The target is the toxin HicA from Sphingomonadaceae.

Target sequence: MNQITKTYAWLLENPRGTLSFRDFERLLTAFGFTHVRTVGSHRQYVHPRVQRPFPVQPDGKDAKRYQVREFLDMIAANRLEMED

Starting nanobody, numbered sequentially along the chain: QVQLQESGGGLVQAGGSLRLSCAASGSLSNYLNAGWYRQAPGKEREFVAGIIVNGSADYADSVKGRFTISRDNAKNTVYLQMNSLKPEDTAVYYCAVSKTAPLSPRDLRGLEFSYWGQGTQVTVSS

All structures and binding outcomes here are computer predictions, not measurements.

The first design carried S56R/K99R/P102F/G110T and was predicted to improve binding over the starting nanobody. In the binder's CDR3 loop, R99 kept the lysine's salt bridge to target D84 and its backbone hydrogen bond with M82, while its packing shifted from E81 to M82. F102 only grazed the target, as the proline had. Binder position 56 still brushed target E13, and 110 still had no steady partner. Nearby, binder A101 gained packing against target F31, and binder L103 against A76. A better seated loop may explain the gain, though no single mutation can be credited. This design became the template, the base for further mutations.

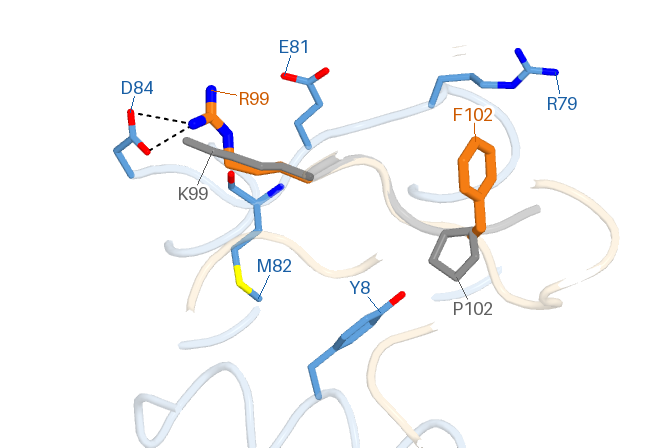
K99R and P102F beside target Y8, R79, E81, M82 and D84, with old side chains in gray, new ones in orange and target residues in blue. The close-ups each come from a single predicted structure, whose polar contacts are dashed; a bond that most other predictions lack is treated as absent in the text.

With L32V/N54V, the modelled interface deteriorated sharply. In CDR1, L32 had reached a hydrophobic cluster formed by target Y8, F31 and M82, but the shorter valine touched only M82. In CDR2, V54 lay against target A9, L12 and E13, yet could not replace the asparagine's hydrogen bond to E13. Either loss could account for the drop, and new contacts with the target's N-terminus did not make up for it.

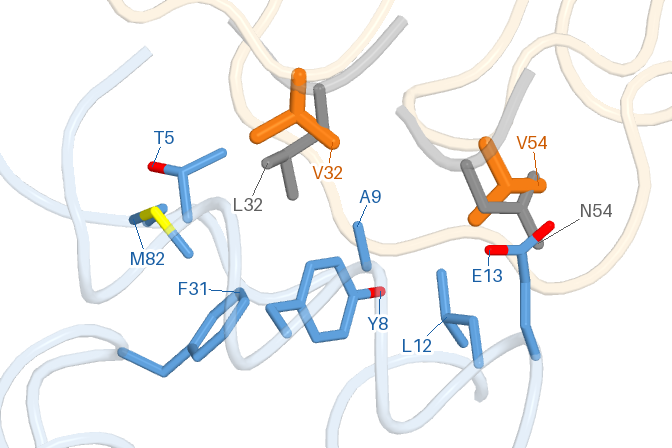
N54V and L32V among target Y8, A9, L12, E13, F31 and M82.

N30S/T100I/A101V/L103A was expected to hurt badly. In the template, binder N30 hydrogen-bonded to target N2, T100 rested on target R79, and L103 met target L72 and A76. Binder A101 tucked its methyl group against target F31 and I75 while its backbone paired with that of L80. The variant could not be placed reliably on the target, so its contacts are unknown. Crowding by a branched valine at 101 is one possible cause.

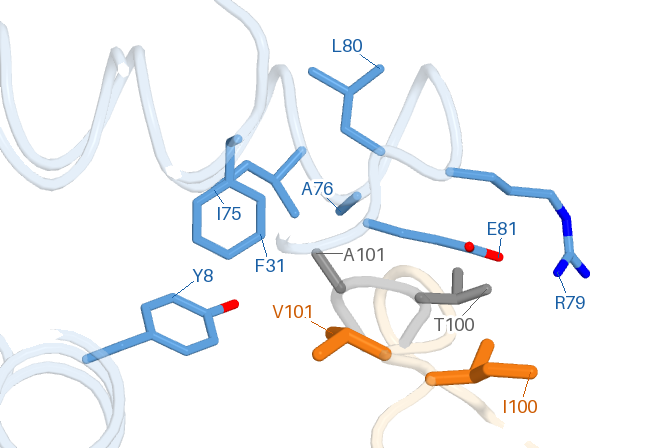
T100I and A101V near target F31, I75, R79 and L80.

Next came S29N/F102L, which was predicted to stabilize the complex. Where binder F102 had only skimmed target Y8, L12 and R79, the leucine packed against R79. An arginine has a stretch of hydrocarbon below its charged tip, and leucine may have fitted this more easily than a rigid ring. Binder position 29 made no lasting contact as either serine or asparagine. Both mutations were carried forward in the new template.

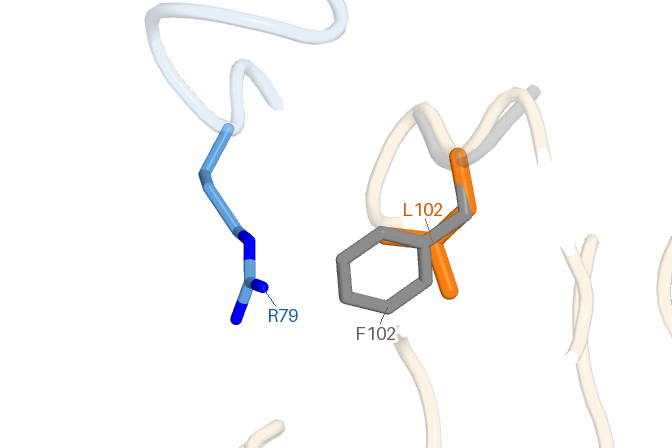
F102L next to target R79.

The V53I/N54Y/R99M/T110Q design was expected to be a weaker binder than that template. I53 retained the valine's packing on target Y8 and A9 and added M1, and Q110 hydrogen-bonded to target R79 just as T110 did in the template. The losses lay elsewhere. Y54 gave up the hydrogen bond to target E13 and the packing on L12, while the uncharged M99 held on to target M82 but had no salt bridge to D84. Those missing interactions are the likeliest explanation.

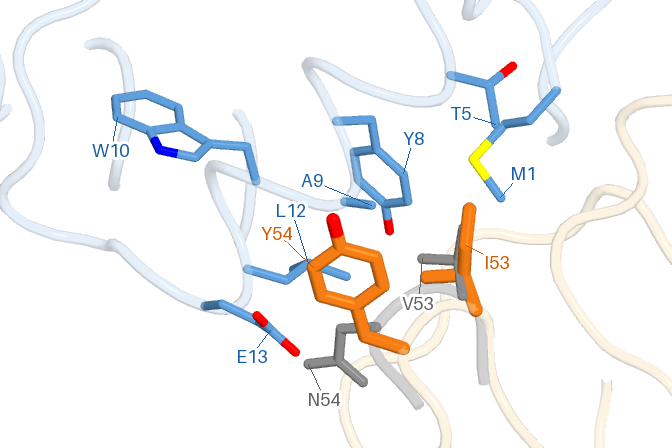
V53I and N54Y with target M1, Y8, A9, L12 and E13.

Restoring two starting residues with N29S/R99K left predicted binding about the same. K99 made both the salt bridge to target D84 and the backbone hydrogen bond with M82, and S29 just brushed target M1. The arginine's packing on M82 disappeared, as did that of binder L102 on target R79, at no evident cost. Either positive side chain appeared to serve at 99. The template stayed as it was.

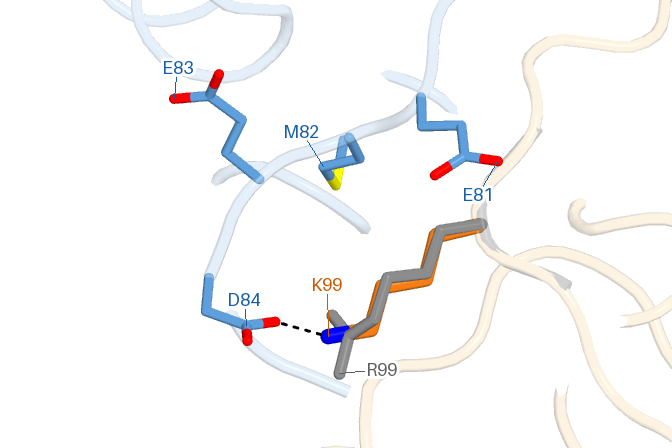
R99K alongside target E81, M82, E83 and D84.

R99N/T100L/L102M/L103P, all in CDR3, was predicted to impair binding severely. N99 still hydrogen-bonded to target M82 but lost the salt bridge to D84. L100 covered target R79 and E81, M102 moved from R79 to target Y8 and L12, and P103 scarcely reached target A76, where the leucine had packed. Binder V53 and N54 also lost some packing, which suggests that the disturbance spread beyond the loop. A new salt bridge from binder E112 to target R79 was not enough to compensate.

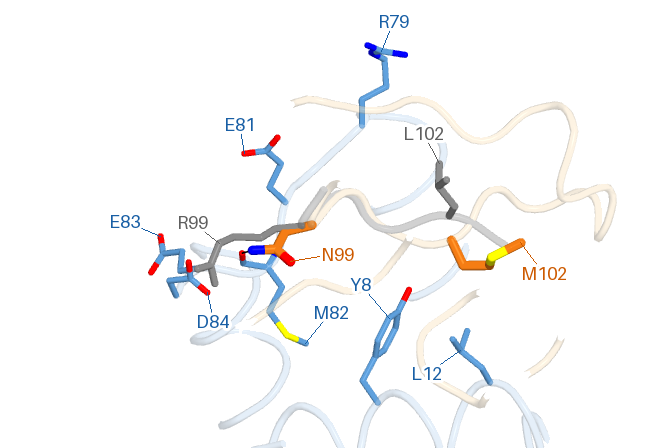
R99N and L102M amid target Y8, L12, R79, M82 and D84.

N29S/R56S/S104R/D107E made no appreciable difference to the modelled interface, and was not kept. Binder positions 29 and 104 had no stable contact before or after, while 56 stayed at the fringe of target E13 and 107 at the fringe of R79. These sites seemed too peripheral to matter much, even when a charge was added or removed.

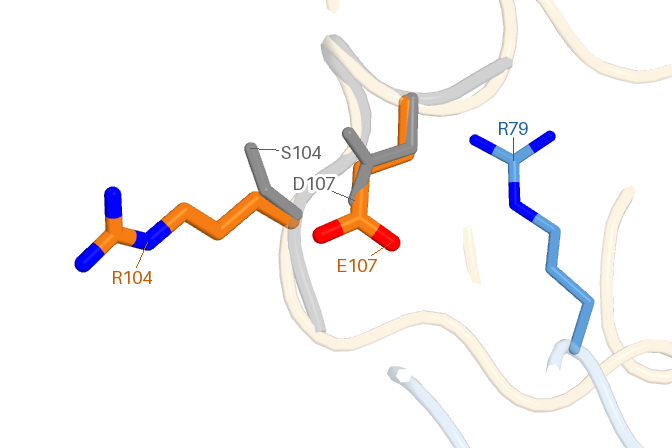
D107E and S104R shown with target R79.

For L32M/R56H/A101I/L102F, the prediction was a much weaker binder. No dependable binding mode emerged, so only the old contacts offer clues. Binder L32 and A101 had both packed on target F31, and this design altered them together, putting a bulky isoleucine in place of alanine. They are stronger suspects than position 56, which had tolerated change, or F102, which had been part of an earlier template.

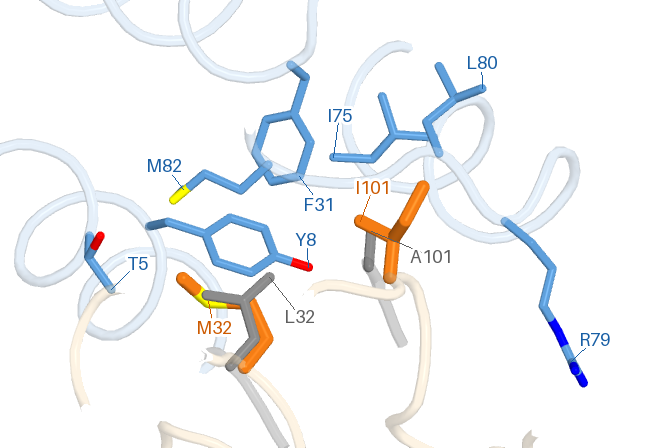
A101I and L32M, overlaid on the template's pose, with target Y8, F31, I75, L80 and M82.

L32S/N54V/A101W/S114K was predicted to destabilize the complex greatly. Its placement was uncertain too, but the chemistry suggests several problems. Serine is small and polar where binder L32 had filled a hydrophobic patch, valine cannot make the side-chain hydrogen bond to target E13, and tryptophan needs far more room than alanine beside target F31 and I75. Binder S114 had no regular contact to lose.

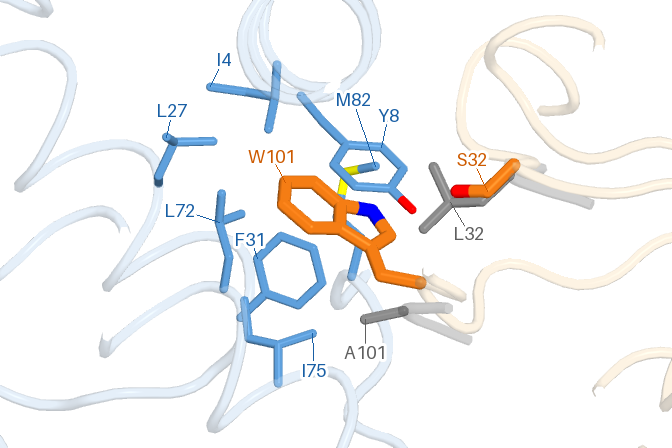
A101W and L32S among target Y8, F31, L72, I75 and M82.

The CDR2 pair V53G/N54T was expected to hurt a great deal. Without a side chain, G53 lost the valine's packing on target Y8 and A9 and made only glancing contact with M1 and A9. T54 still sat against target L12 and E13, but despite its hydroxyl it did not hydrogen-bond to E13. Binder N29 picked up contacts with target M1, N2 and T5, apparently a poor substitute for CDR2's hold on this helix.

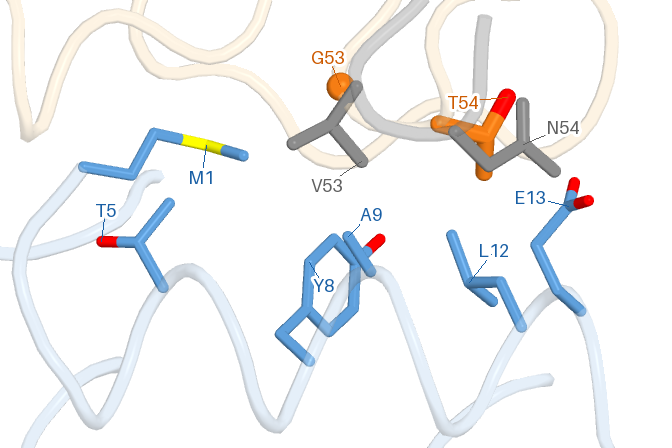
N54T and V53G facing target M1, Y8, A9, L12 and E13.

Predicted binding fell steeply with L32Q/N54Y/R99Y/L102Q, and the variant had no trustworthy pose. Polar glutamines replaced the leucines that had packed on the target's hydrophobic cluster and on R79. Tyrosine at 99 removed the charge that paired with target D84, and the asparagine that bonded to target E13 was gone as well. The effects of these changes cannot be separated.

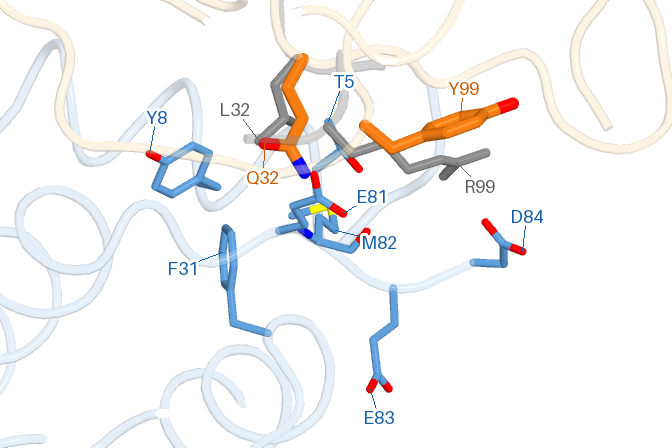
R99Y and L32Q, superimposed on the template's pose, with target Y8, F31, M82 and D84.

N54E/R99Y/A101G/L111P was likewise predicted to impair binding heavily. With no convincing complex to inspect, the reasons are conjecture. E54 would put a negative charge beside target E13, and Y99 could not form a salt bridge with target D84. G101 removed the methyl group that had met target F31 and I75. Binder L111 had hardly touched target R79, though a proline there might reshape CDR3.

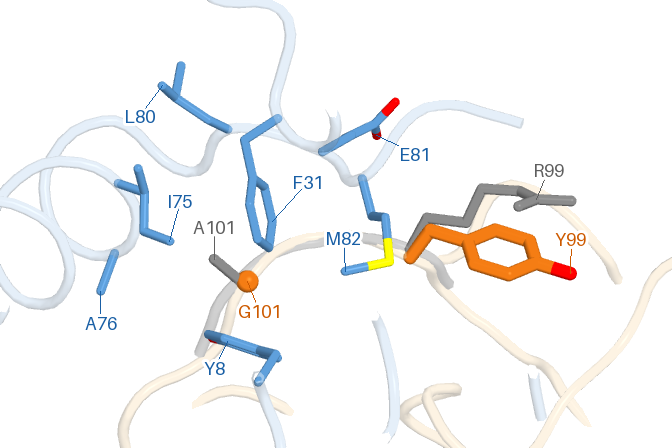
R99Y and A101G, placed on the template's pose, near target F31, I75, L80, E81 and M82.

N54T/A101V gave what was expected to be a far weaker binder. Both mutations are chemically modest, yet the design could not be positioned with confidence. T54 had been compatible with a defined pose when paired with G53, so suspicion falls on V101, although it was not tested alone. With the binder's backbone bonded to target L80 at this spot, there may be little room for extra methyl groups against F31 and I75.

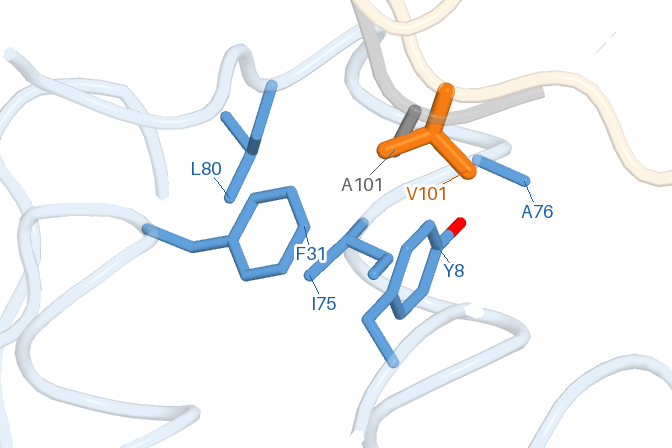
A101V surrounded by target Y8, F31, I75, A76 and L80.

N29T/V53I came out roughly level with the template in predicted binding. I53 preserved the packing on target Y8 and A9 and extended it to M1 and T5, while T29 found no steady partner and binder L102 lost its packing on target R79. Position 53 evidently had room for a slightly larger hydrophobic residue, but the design offered no net gain and was not adopted.

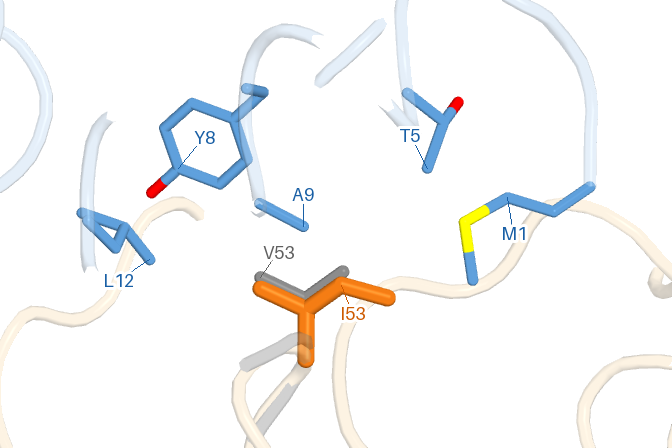
V53I against target M1, T5, Y8, A9 and L12.

L32T/N54Y/R99D/L111M was predicted to destabilize the complex profoundly, and its binding geometry was unresolved. D99 reversed the charge facing target D84, plausibly turning attraction into repulsion. T32 offered less hydrophobic reach toward target Y8 and F31, and Y54 had already failed to hydrogen-bond with target E13 in an earlier design. Binder position 111 had made only marginal contact.

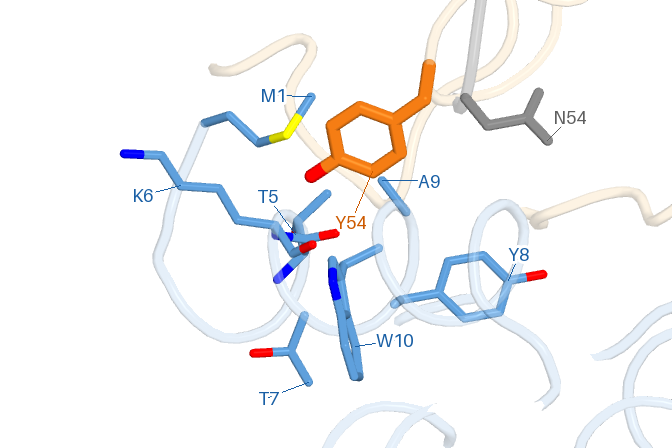
N54Y, laid over the template's pose, with target M1, T5, Y8, A9 and W10.

With N29S/D107E, predicted binding was essentially unchanged. Binder position 29 again had no consistent contact. The longer glutamate at 107 formed a salt bridge with target R79, which the aspartate had only grazed, so the contacts alone do not explain the flat result. Salt bridges exposed to water often contribute little, and that may have been the case here.

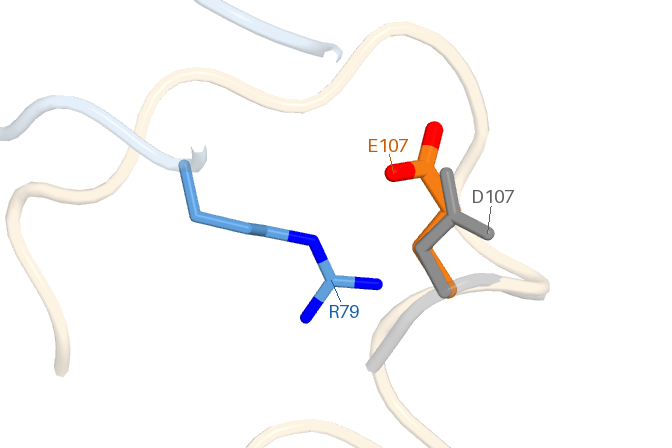
D107E beside target R79.

The best design overall was therefore the template established by S29N/F102L. It differed from the starting nanobody by S29N/S56R/K99R/P102L/G110T, had a confidently modelled interface, and was predicted to be a much stronger binder.

Final sequence: QVQLQESGGGLVQAGGSLRLSCAASGSLNNYLNAGWYRQAPGKEREFVAGIIVNGRADYADSVKGRFTISRDNAKNTVYLQMNSLKPEDTAVYYCAVSRTALLSPRDLRTLEFSYWGQGTQVTVSS

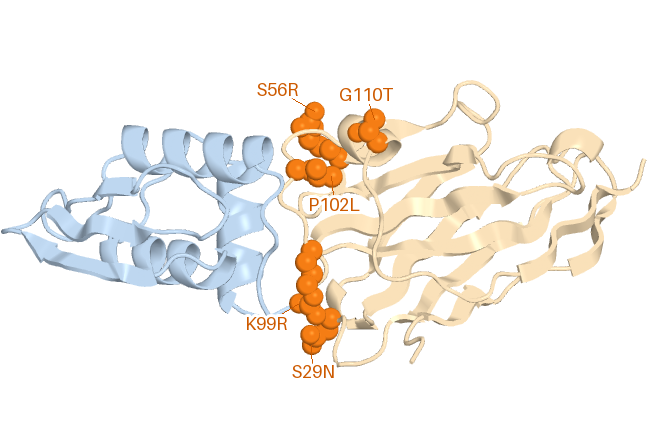
The whole final complex, with the target in pale blue, the binder in pale orange and the side chains that differ from the start as orange spheres.

Against this target, the predictions favor a closely fitted hydrophobic center with specific polar contacts on either side. Because mutations always came in groups, the preferences at each position are inferences. At the center, binder L32 reaches target Y8, F31 and M82, while the small A101 fits against F31 and I75 and pairs with the backbone of L80. On one side, CDR2 meets the target's first helix, where the predictions favor valine or isoleucine at 53 and asparagine at 54 for its hydrogen bond to E13. On the other, they favor arginine or lysine at 99, bridging to target D84 beside a backbone bond to M82. In the best design, binder T100, L102 and T110 also gather around target R79, and L103 covers target A76.

The changes to avoid are those that kept appearing in designs predicted to be weaker: replacing L32, making A101 larger or smaller, giving up N54, or removing the positive charge at 99. Glycine at 53 and proline at 103 are also suspect. Binder positions 29, 56, 104 and 107 appear to tolerate variation, but added contacts around the rim, even a salt bridge, did not necessarily improve predicted binding.